Side-chain changes in a minibinder against a Flavobacteriaceae outer membrane beta-barrel protein

The target was an outer membrane beta-barrel protein from Flavobacteriaceae.

Target sequence: MKNITLLLIVILSSFYTISAQTATIIGVKGGLNLTFVNVSEANFGENTETEVGFYGGVYFDLNFGENFHLQPEVLYVSLNDFKFLNAPIYLKYSASEQFDILVGPSMNYFFDFFSNKFKVRADLGLNYNFSERLNTHIKYTIGFEEITPNGLFLGIGYRL

Starting binder sequence: ESLLKLYFEKEAEYEKKIEKAIEQLKEGKNPGEAKKFLEKAGEKMLERIEKFIIAAPIVIEVAKNSGSPQDIISAFAEAIKILAA

Predicted starting complex, target first:
């Protein structure tokens, strides 16, 4: 089994090195996670339940083109009894001063519960900038297995 | 117990079924059933990938073609409908 601590150090060191070499914006973001449970195999019927959790974390905005950014994030999510890290790497397209579109994979690391703690998802997001420092965002995340619940992140970000 | 925990337990069981089917193919035990299961699992995975490939460009194309804020928000809502379906 690989040492998770060493892996985190390598990943964080890589992001730090990239940030030091480019014009980088660092920010914090937080808000609500909505996880949509749609059960078809149990005695739950066709009903959808929405589980509400909270998230918070940091993002790094690396401009590498005219309207293109690379935005890795590390978010801590608390969703009832489940706690996990959501760590996406987004390609961000700045369509205007107000709107950005974000797309990319996310690694989701669950601290407990699952024997396979890593789950990969695909994320699509929209970001609205109120000012140079304050923004709001929404992102939808999907899994690739038949019974993987979809999720929605909705929150506020602040550029440091 | 919450439905989220039960749902995640079902997800974990599904992952184990996939692993078992792969092992059945490697060992040649019941390969017809294992192949059928993995083909169905692969079809579901491809369906989800296809939804994302369809949905994400909708937002990007509207934004690139100087779409209004209203058009961008509407495109995002449409993309979410595709992803959620």
């Amino acid at each position: 089994m690989k040492n998770i601590t060493l892996l985190l150090i390598v990943i964080l060191s890589s992001f730090y090195t990239i940030s030091a070499q480019t014009a980088t914006i660092i920010g914090v973001k937080g808000g609500l996670n909505l996880t949509f449970v749609n059960v078809s195999e149990a005695n739950f019927g066709e009903n959808t339940e929405t589980e509400v959790g909270f998230y918070g974390g940091v993002y790094f905005d690396l401009n590498f083109g005219e309207n293109f950014h690379l935005q890795p994030e590390v978010l801590y999510v608390s969703l009832n009894d489940f706690k996990f890290l959501n760590a996406p790497i987004y390609l961000k397209y700045s369509a205007s001063e107000q709107f950005d579109i974000l797309v990319g994979p996310s690694m989701n690391y669950f601290f407990d519960f699952f024997s396979n703690k890593f789950k990969v998802r695909a994320d699509l997001g929209l970001n609205y900038n109120f000012s140079e420092r304050l923004n709001t965002h929404i992102k939808y995340t999907i899994g690739f297995e038949e019974i993987t619940p979809n999720g929605l992140f909705l929150g506020i970000g602040y550029r440091l | 117990e919450s439905l989220l925990k039960l749902y995640f337990e079902k997800e974990a069981e599904y992952e184990k079924k996939i692993e078992k089917a792969i092992e059945q193919l490697k060992e040649g035990k019941n390969p017809g059933e294992a192949k059928k299961f993995l083909e169905k699992a692969g079809e579901k995975m491809l369906e989800r990938i296809e939804k994302f490939i369809i949905a994400a460009p909708i937002v990007i194309e509207v934004a690139k073609n100087s779409g209004s804020p209203q058009d961008i928000i509407s495109a995002f809502a449409e993309a979410i409908k595709i992803l959620a379906a």

All structures and effects on binding described here came from computational prediction, and none was measured.

Trial 1. Y7Q replaced a tyrosine in binder helix 1 that lay against target Val37, Asn38 and Val39 on a strand and Ile147, Thr148 and Pro149 in a loop. The predicted effect on binding was strongly favorable. Gln7 stayed against Val37, Val39 and Pro149 and added hydrogen bonds to the backbone of Asn38 and Ile147. Its slim amide probably bridged strand and loop in a way the bulky ring could not. This variant became the template.

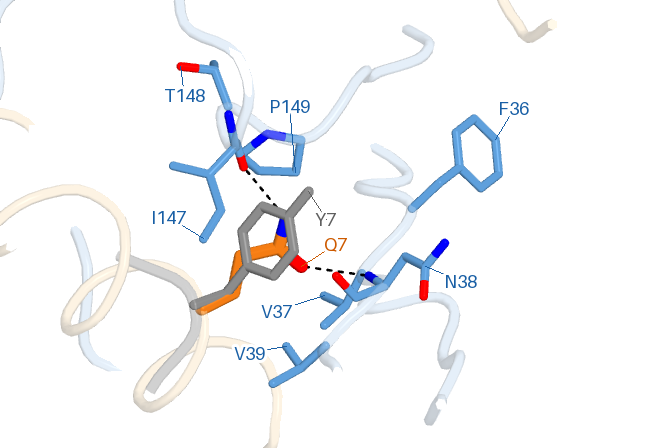
Y7Q among target Val37, Asn38, Val39, Ile147 and Pro149, with the old side chain in gray, the new one in orange and target residues in blue. Here and below, any dashes link polar atoms that lie close in one sampled model; only those that persist from model to model count as bonds in the text.

Trial 2. E33K reversed the charge of a helix 2 residue that had no stable contact with the target. The E33K form was predicted to grip the target about as tightly as the template. Lys33 was also out of contact, which probably explains why its charge mattered little. The change was not kept.

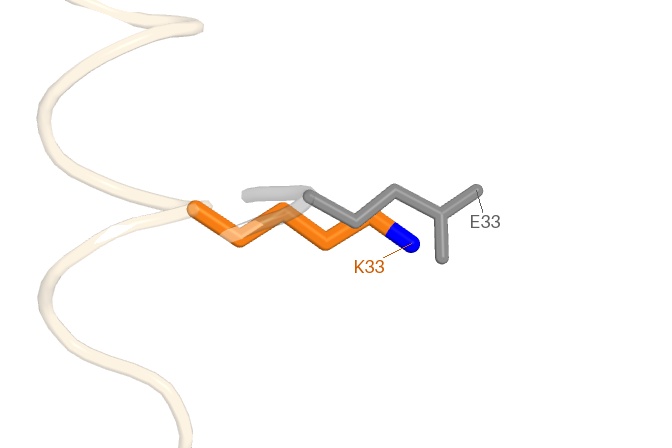
E33K, with no target residue close enough to be drawn.

Trial 3. K44P/M45F altered adjacent residues in helix 2, where Lys44 rested on target Glu146 and Met45 grazed Phe144. Predicted binding went down sharply. Pro44 still met Glu146 and Phe45 settled against Phe144, but binder Lys10, Glu15 and Phe52 lost contact with target Ile147, Glu145 and Ile142, respectively. Proline lacks a backbone NH and may have distorted the helix, although its effect could not be separated from that of the phenylalanine. Both changes were discarded.

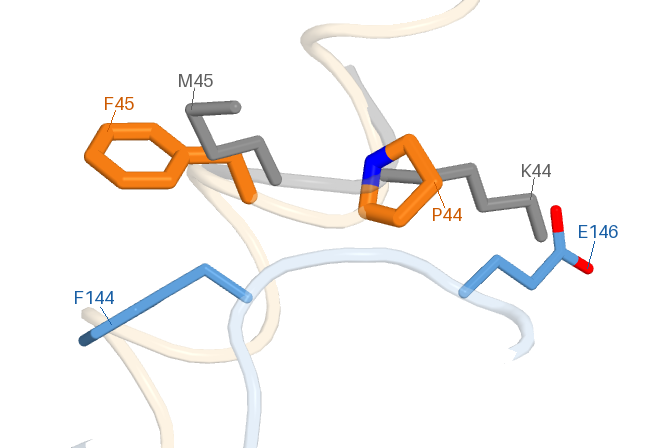
K44P/M45F beside target Phe144 and Glu146.

Trial 4. E1Q removed the negative side-chain charge from the binder's first residue, which lay ahead of helix 1 and had no lasting target contact. The variant gave a gain in predicted affinity. Gln1 brushed target Asp81, and binder Ser2 gained a hydrogen bond to Asn80. Removing an acid near Asp81 may have let this end of the binder sit closer. E1Q was added to the template.

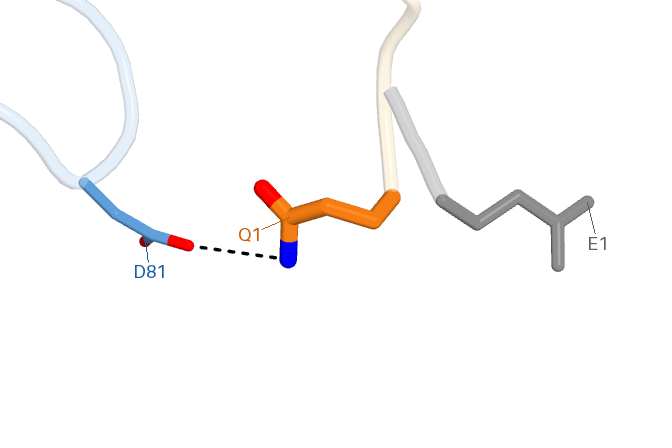
E1Q near target Asp81.

Trial 5. R48L/F76W changed two helices at once. In the template, Arg48 of helix 2 lay against target Gly143 and Phe144 and hydrogen-bonded to the Gly143 backbone and Asn150, while Phe76 of helix 3 covered Leu124, Gly125, Leu126 and Ile138. The modelled effect on binding was severely detrimental. The binder could not be placed reliably, so no new contacts could be assigned. Leucine cannot form the arginine's hydrogen bonds, and tryptophan may have been too large for the patch on the strands, but either change could have been responsible. Neither was kept.

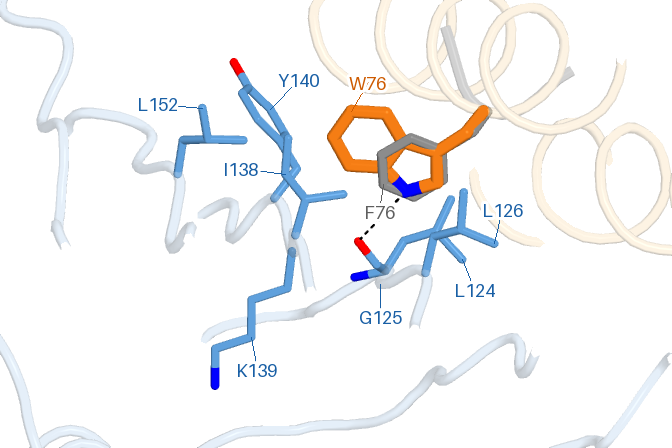
F76W with target Leu124, Gly125, Leu126, Ile138 and Tyr140.

Trial 6. E15Y replaced a helix 1 glutamate that formed a salt bridge with target Lys119 while touching the like-charged Glu145. The E15Y form was predicted to grip the target much less tightly. Tyr15 contacted and hydrogen-bonded to Asn116 and Glu145, but the salt bridge was gone. The charge pairing was probably worth more than these neutral bonds and the relief from Glu145. The template was retained.

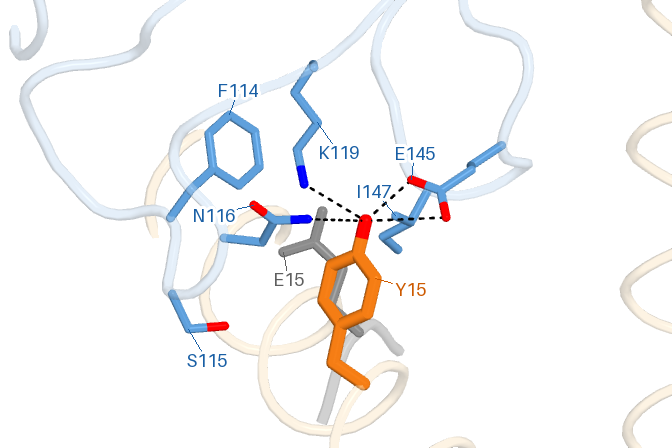
E15Y among target Asn116, Lys119 and Glu145.

Trial 7. F8L shrank a helix 1 residue that sat among target Phe82, Phe110, Phe113, Phe114 and Pro149. Computed binding fell steeply. Leu8 no longer reached Phe110 or Pro149, and binder Glu11 lost its salt bridge to Lys119. New hydrogen bonds from binder Glu15 and Glu19 to the target's Asn116 backbone and Ser115 did not compensate. Leucine apparently underfilled this aromatic pocket, and the change was dropped.

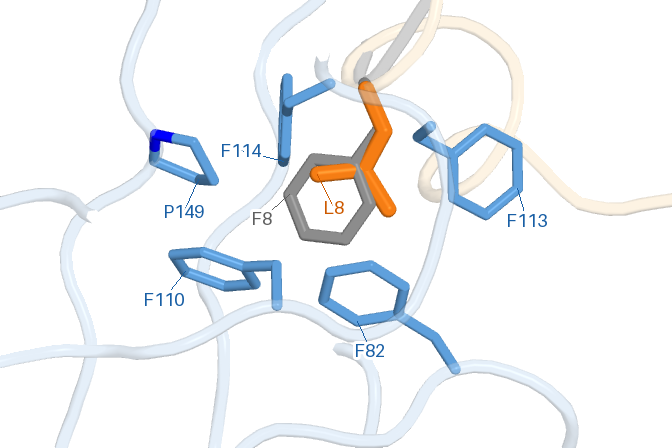
F8L among target Phe82, Phe110, Phe113, Phe114 and Pro149.

Trial 8. E15D shortened the helix 1 acid that paired with target Lys119 and touched Glu145. Predicted affinity was about level with the template. Asp15 kept the salt bridge and remained near Glu145, though no longer resting on it. Together with E15Y, this suggested that negative charge mattered more here than length. Glu15 was retained.

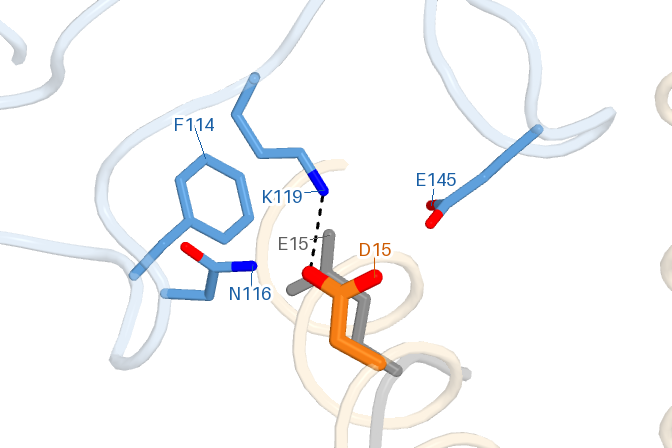
E15D with target Lys119 and Glu145.

Trial 9. R48Y/I80M replaced the helix 2 arginine that bonded to target Gly143 and Asn150, and a helix 3 isoleucine that leaned on Tyr140. The predicted effect on binding was detrimental. Tyr48 lay along Phe144, Glu145 and Glu146 and bonded to the Glu146 backbone instead. Met80 still met Tyr140, while binder Phe52 lost contact with Leu124. Losing the positive charge and original hydrogen bonds beside an acidic loop was a plausible cause, but I80M may have contributed. The pair was discarded.

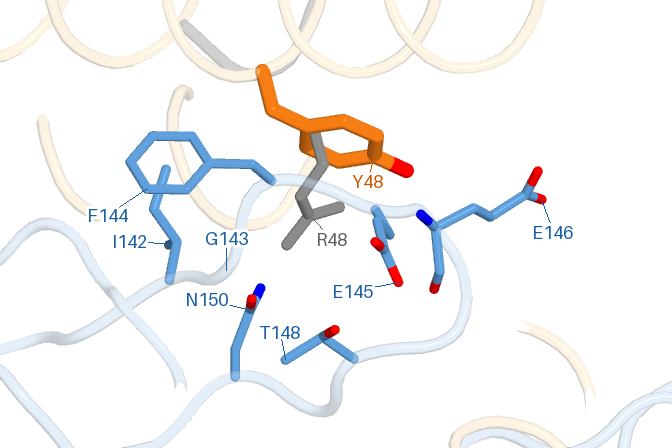
R48Y with target Gly143, Phe144, Glu145, Glu146 and Asn150.

Trial 10. L83M changed a residue near the end of helix 3 that contacted target Leu124, Tyr140 and Ile142. The L83M form was expected to grip the target about as tightly as the template. Met83 kept Leu124 and Tyr140 but lost Ile142, and a flexible side chain of similar size seemed an adequate substitute. The hydrogen bond from binder Ser2 to target Asn80 also disappeared, without evident cost. The template was unchanged.

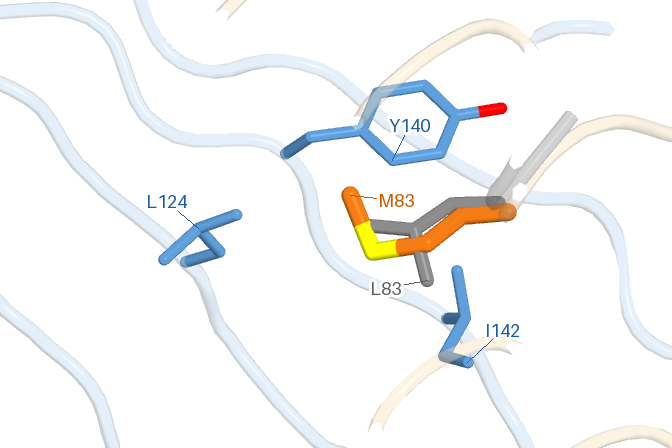
L83M against target Leu124, Tyr140 and Ile142.

Trial 11. K44E reversed the charge of the helix 2 lysine that rested on target Glu146. Predicted binding stayed put. Glu44 placed a like charge near Glu146, with no apparent penalty. Since the lysine had formed no salt bridge, this position probably contributed little. The change was not adopted.

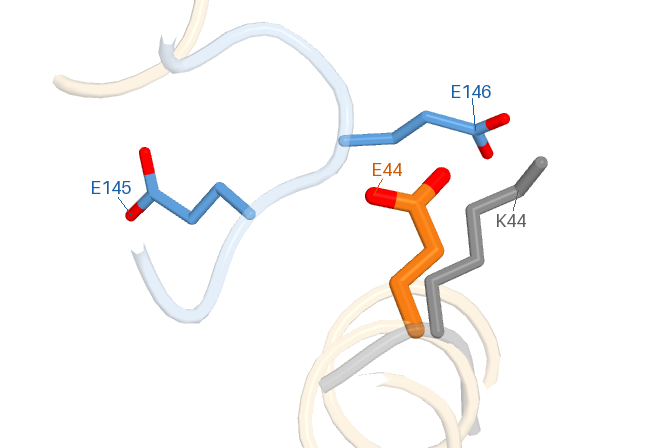
K44E near target Glu145 and Glu146.

Trial 12. F8W enlarged the helix 1 residue seated among target Phe82, Phe110, Phe113, Phe114 and Pro149. The variant showed a large loss of predicted affinity. Trp8 kept all these partners and also reached Leu79 and Phe84, so the contacts did not explain the result. Given that leucine had also fared badly, the pocket may have been closely matched to phenylalanine in size and shape. Phe8 was retained.

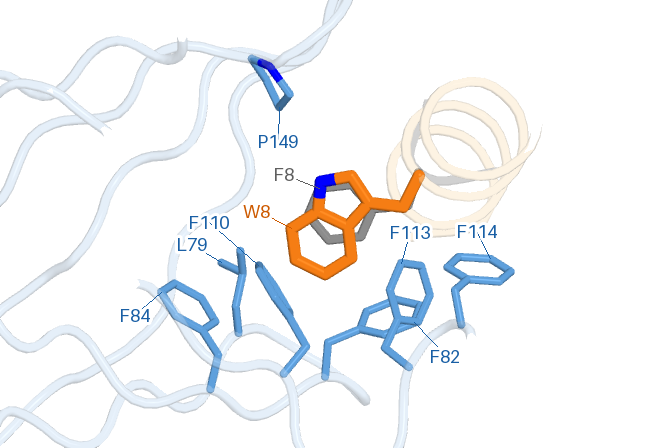
F8W among target Leu79, Phe82, Phe84, Phe110, Phe113 and Phe114.

Trial 13. L6M/L83Q replaced a helix 1 leucine touching target Val39 and the helix 3 leucine touching Leu124, Tyr140 and Ile142. The computed effect on binding was neutral. Met6 still met Val39, and Gln83 kept Tyr140 and Ile142 but lost Leu124, which binder Ala56 now contacted. Unless the changes offset each other, position 83 did not seem to require a hydrophobic side chain. Neither was carried forward.

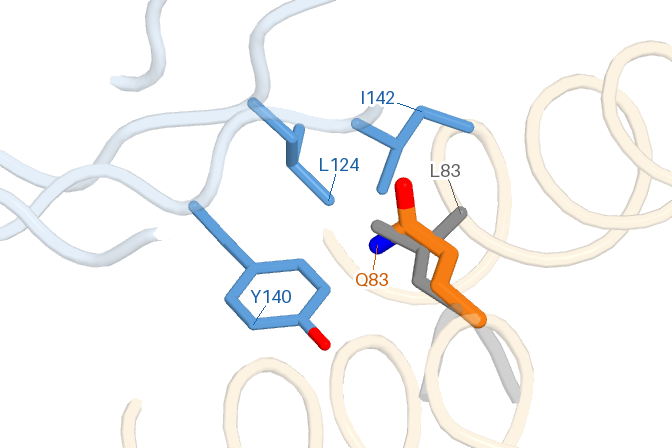
L83Q with target Leu124, Tyr140 and Ile142.

Trial 14. A79Q lengthened a helix 3 residue that only skimmed target Leu124. The A79Q form was predicted to hold the target about as tightly as the template. Gln79 likewise made only marginal contact with Leu124, suggesting that the position had spare room but little to gain from filling it. The template stood.

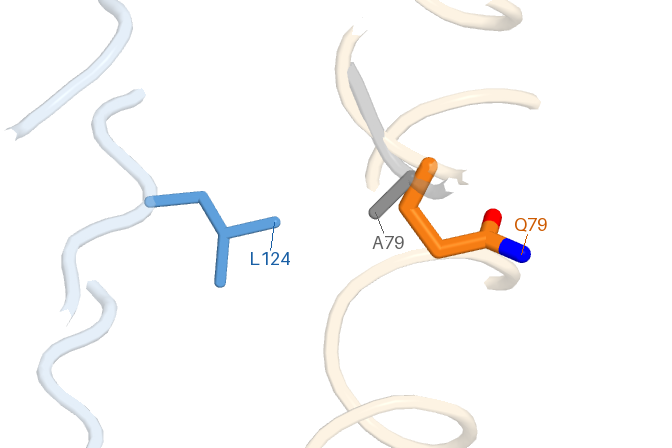
A79Q near target Leu124.

Trial 15. L83F put an aromatic ring in place of the helix 3 leucine on target Leu124, Tyr140 and Ile142. Modelled binding went down markedly. Phe83 kept the same partners, but binder Phe52 lost contact with Leu124. Because the flexible methionine and glutamine had been tolerated, the rigid, wider ring may have crowded the interface. The change was discarded.

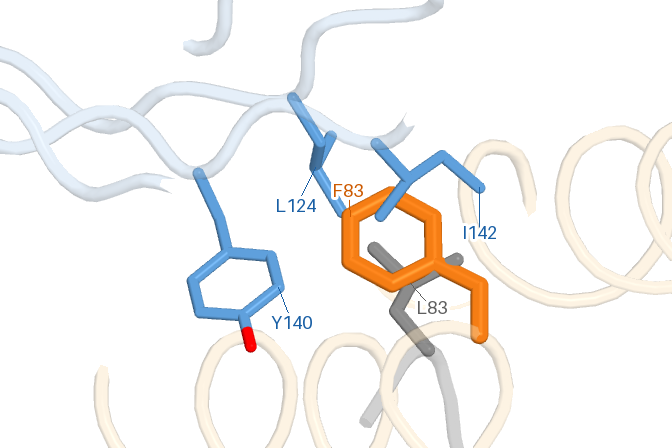
L83F against target Leu124, Tyr140 and Ile142.

Trial 16. E11Q/R48K altered two charged residues. Glu11 in helix 1 contacted target Phe114, Ile147 and Thr148, hydrogen-bonded to Thr148 and formed a salt bridge with Lys119, but lay close to Glu145. Arg48 in helix 2 bonded to the target's Gly143 backbone and Asn150. The variant produced a gain in predicted affinity. Gln11 gave up the salt bridge but still touched Lys119, kept the Thr148 bond and added one to Glu145. Lys48 kept the Gly143 bond and contact with Phe144 but lost Asn150. Turning the repulsion from Glu145 into a hydrogen bond was a plausible reason, although neither change was tested alone. Both entered the template.

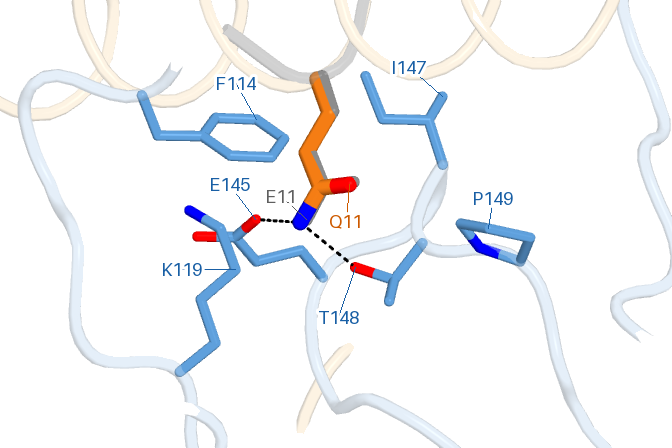
E11Q among target Phe114, Lys119, Glu145, Ile147 and Thr148.

Trial 17. I18V/K64I changed a helix 1 residue with no regular target contact and a helix 2 lysine that lay against target Tyr93. The predicted effect on binding was neutral. Val18 remained out of contact and Ile64 still met Tyr93, which suggested that this contact did not depend on charge. Neither change was kept.

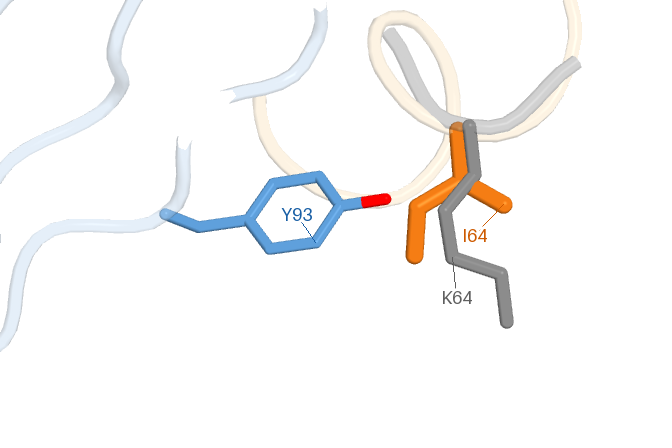
K64I beside target Tyr93.

The best design overall was the template from trial 16, carrying E1Q/Y7Q/E11Q/R48K. It was predicted to bind far better than the starting design, and its interface was modelled with confidence.

Final binder sequence: QSLLKLQFEKQAEYEKKIEKAIEQLKEGKNPGEAKKFLEKAGEKMLEKIEKFIIAAPIVIEVAKNSGSPQDIISAFAEAIKILAA

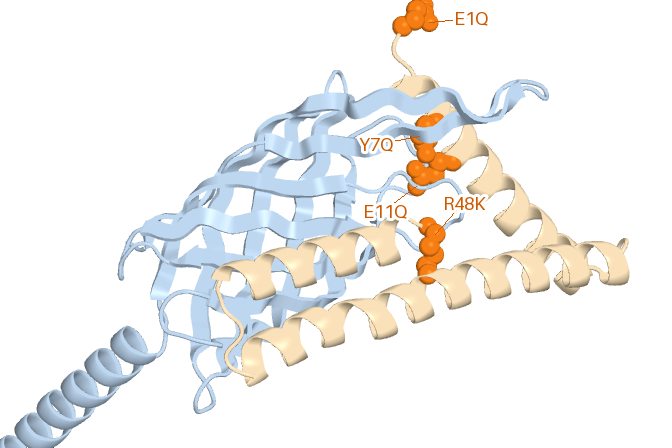
The whole final complex, with the target in pale blue, the binder in pale orange and the side chains that differ from the start as orange spheres.

Against this target, the predictions favored a closely fitted aromatic anchor flanked by well-placed polar groups on binder helix 1. Position 8 needed phenylalanine in the target's phenylalanine-rich pocket, in preference to leucine or tryptophan. Glutamine at 7, bonding to the target backbone at Asn38 and Ile147, gave the largest predicted gain. An acid of either length suited position 15, opposite target Lys119. Neutral glutamine was favored over glutamate at position 1, near target Asp81, and possibly at 11, near Glu145.

On helix 2, paired changes pointed tentatively to lysine or arginine at 48, bonding to the target's Gly143 backbone. Binder Phe52, Val59, Ile72, Phe76 and Ile80 covered the largely hydrophobic face of the target's strands, although none was varied alone. Position 83 accepted leucine, methionine or glutamine, and the changes tried at 6, 18, 33, 64 and 79 made little difference, as did glutamate at 44. The predictions argued against resizing Phe8, replacing the acid at 15 with tyrosine or placing phenylalanine at 83, and against the combinations K44P/M45F, R48L/F76W and R48Y/I80M.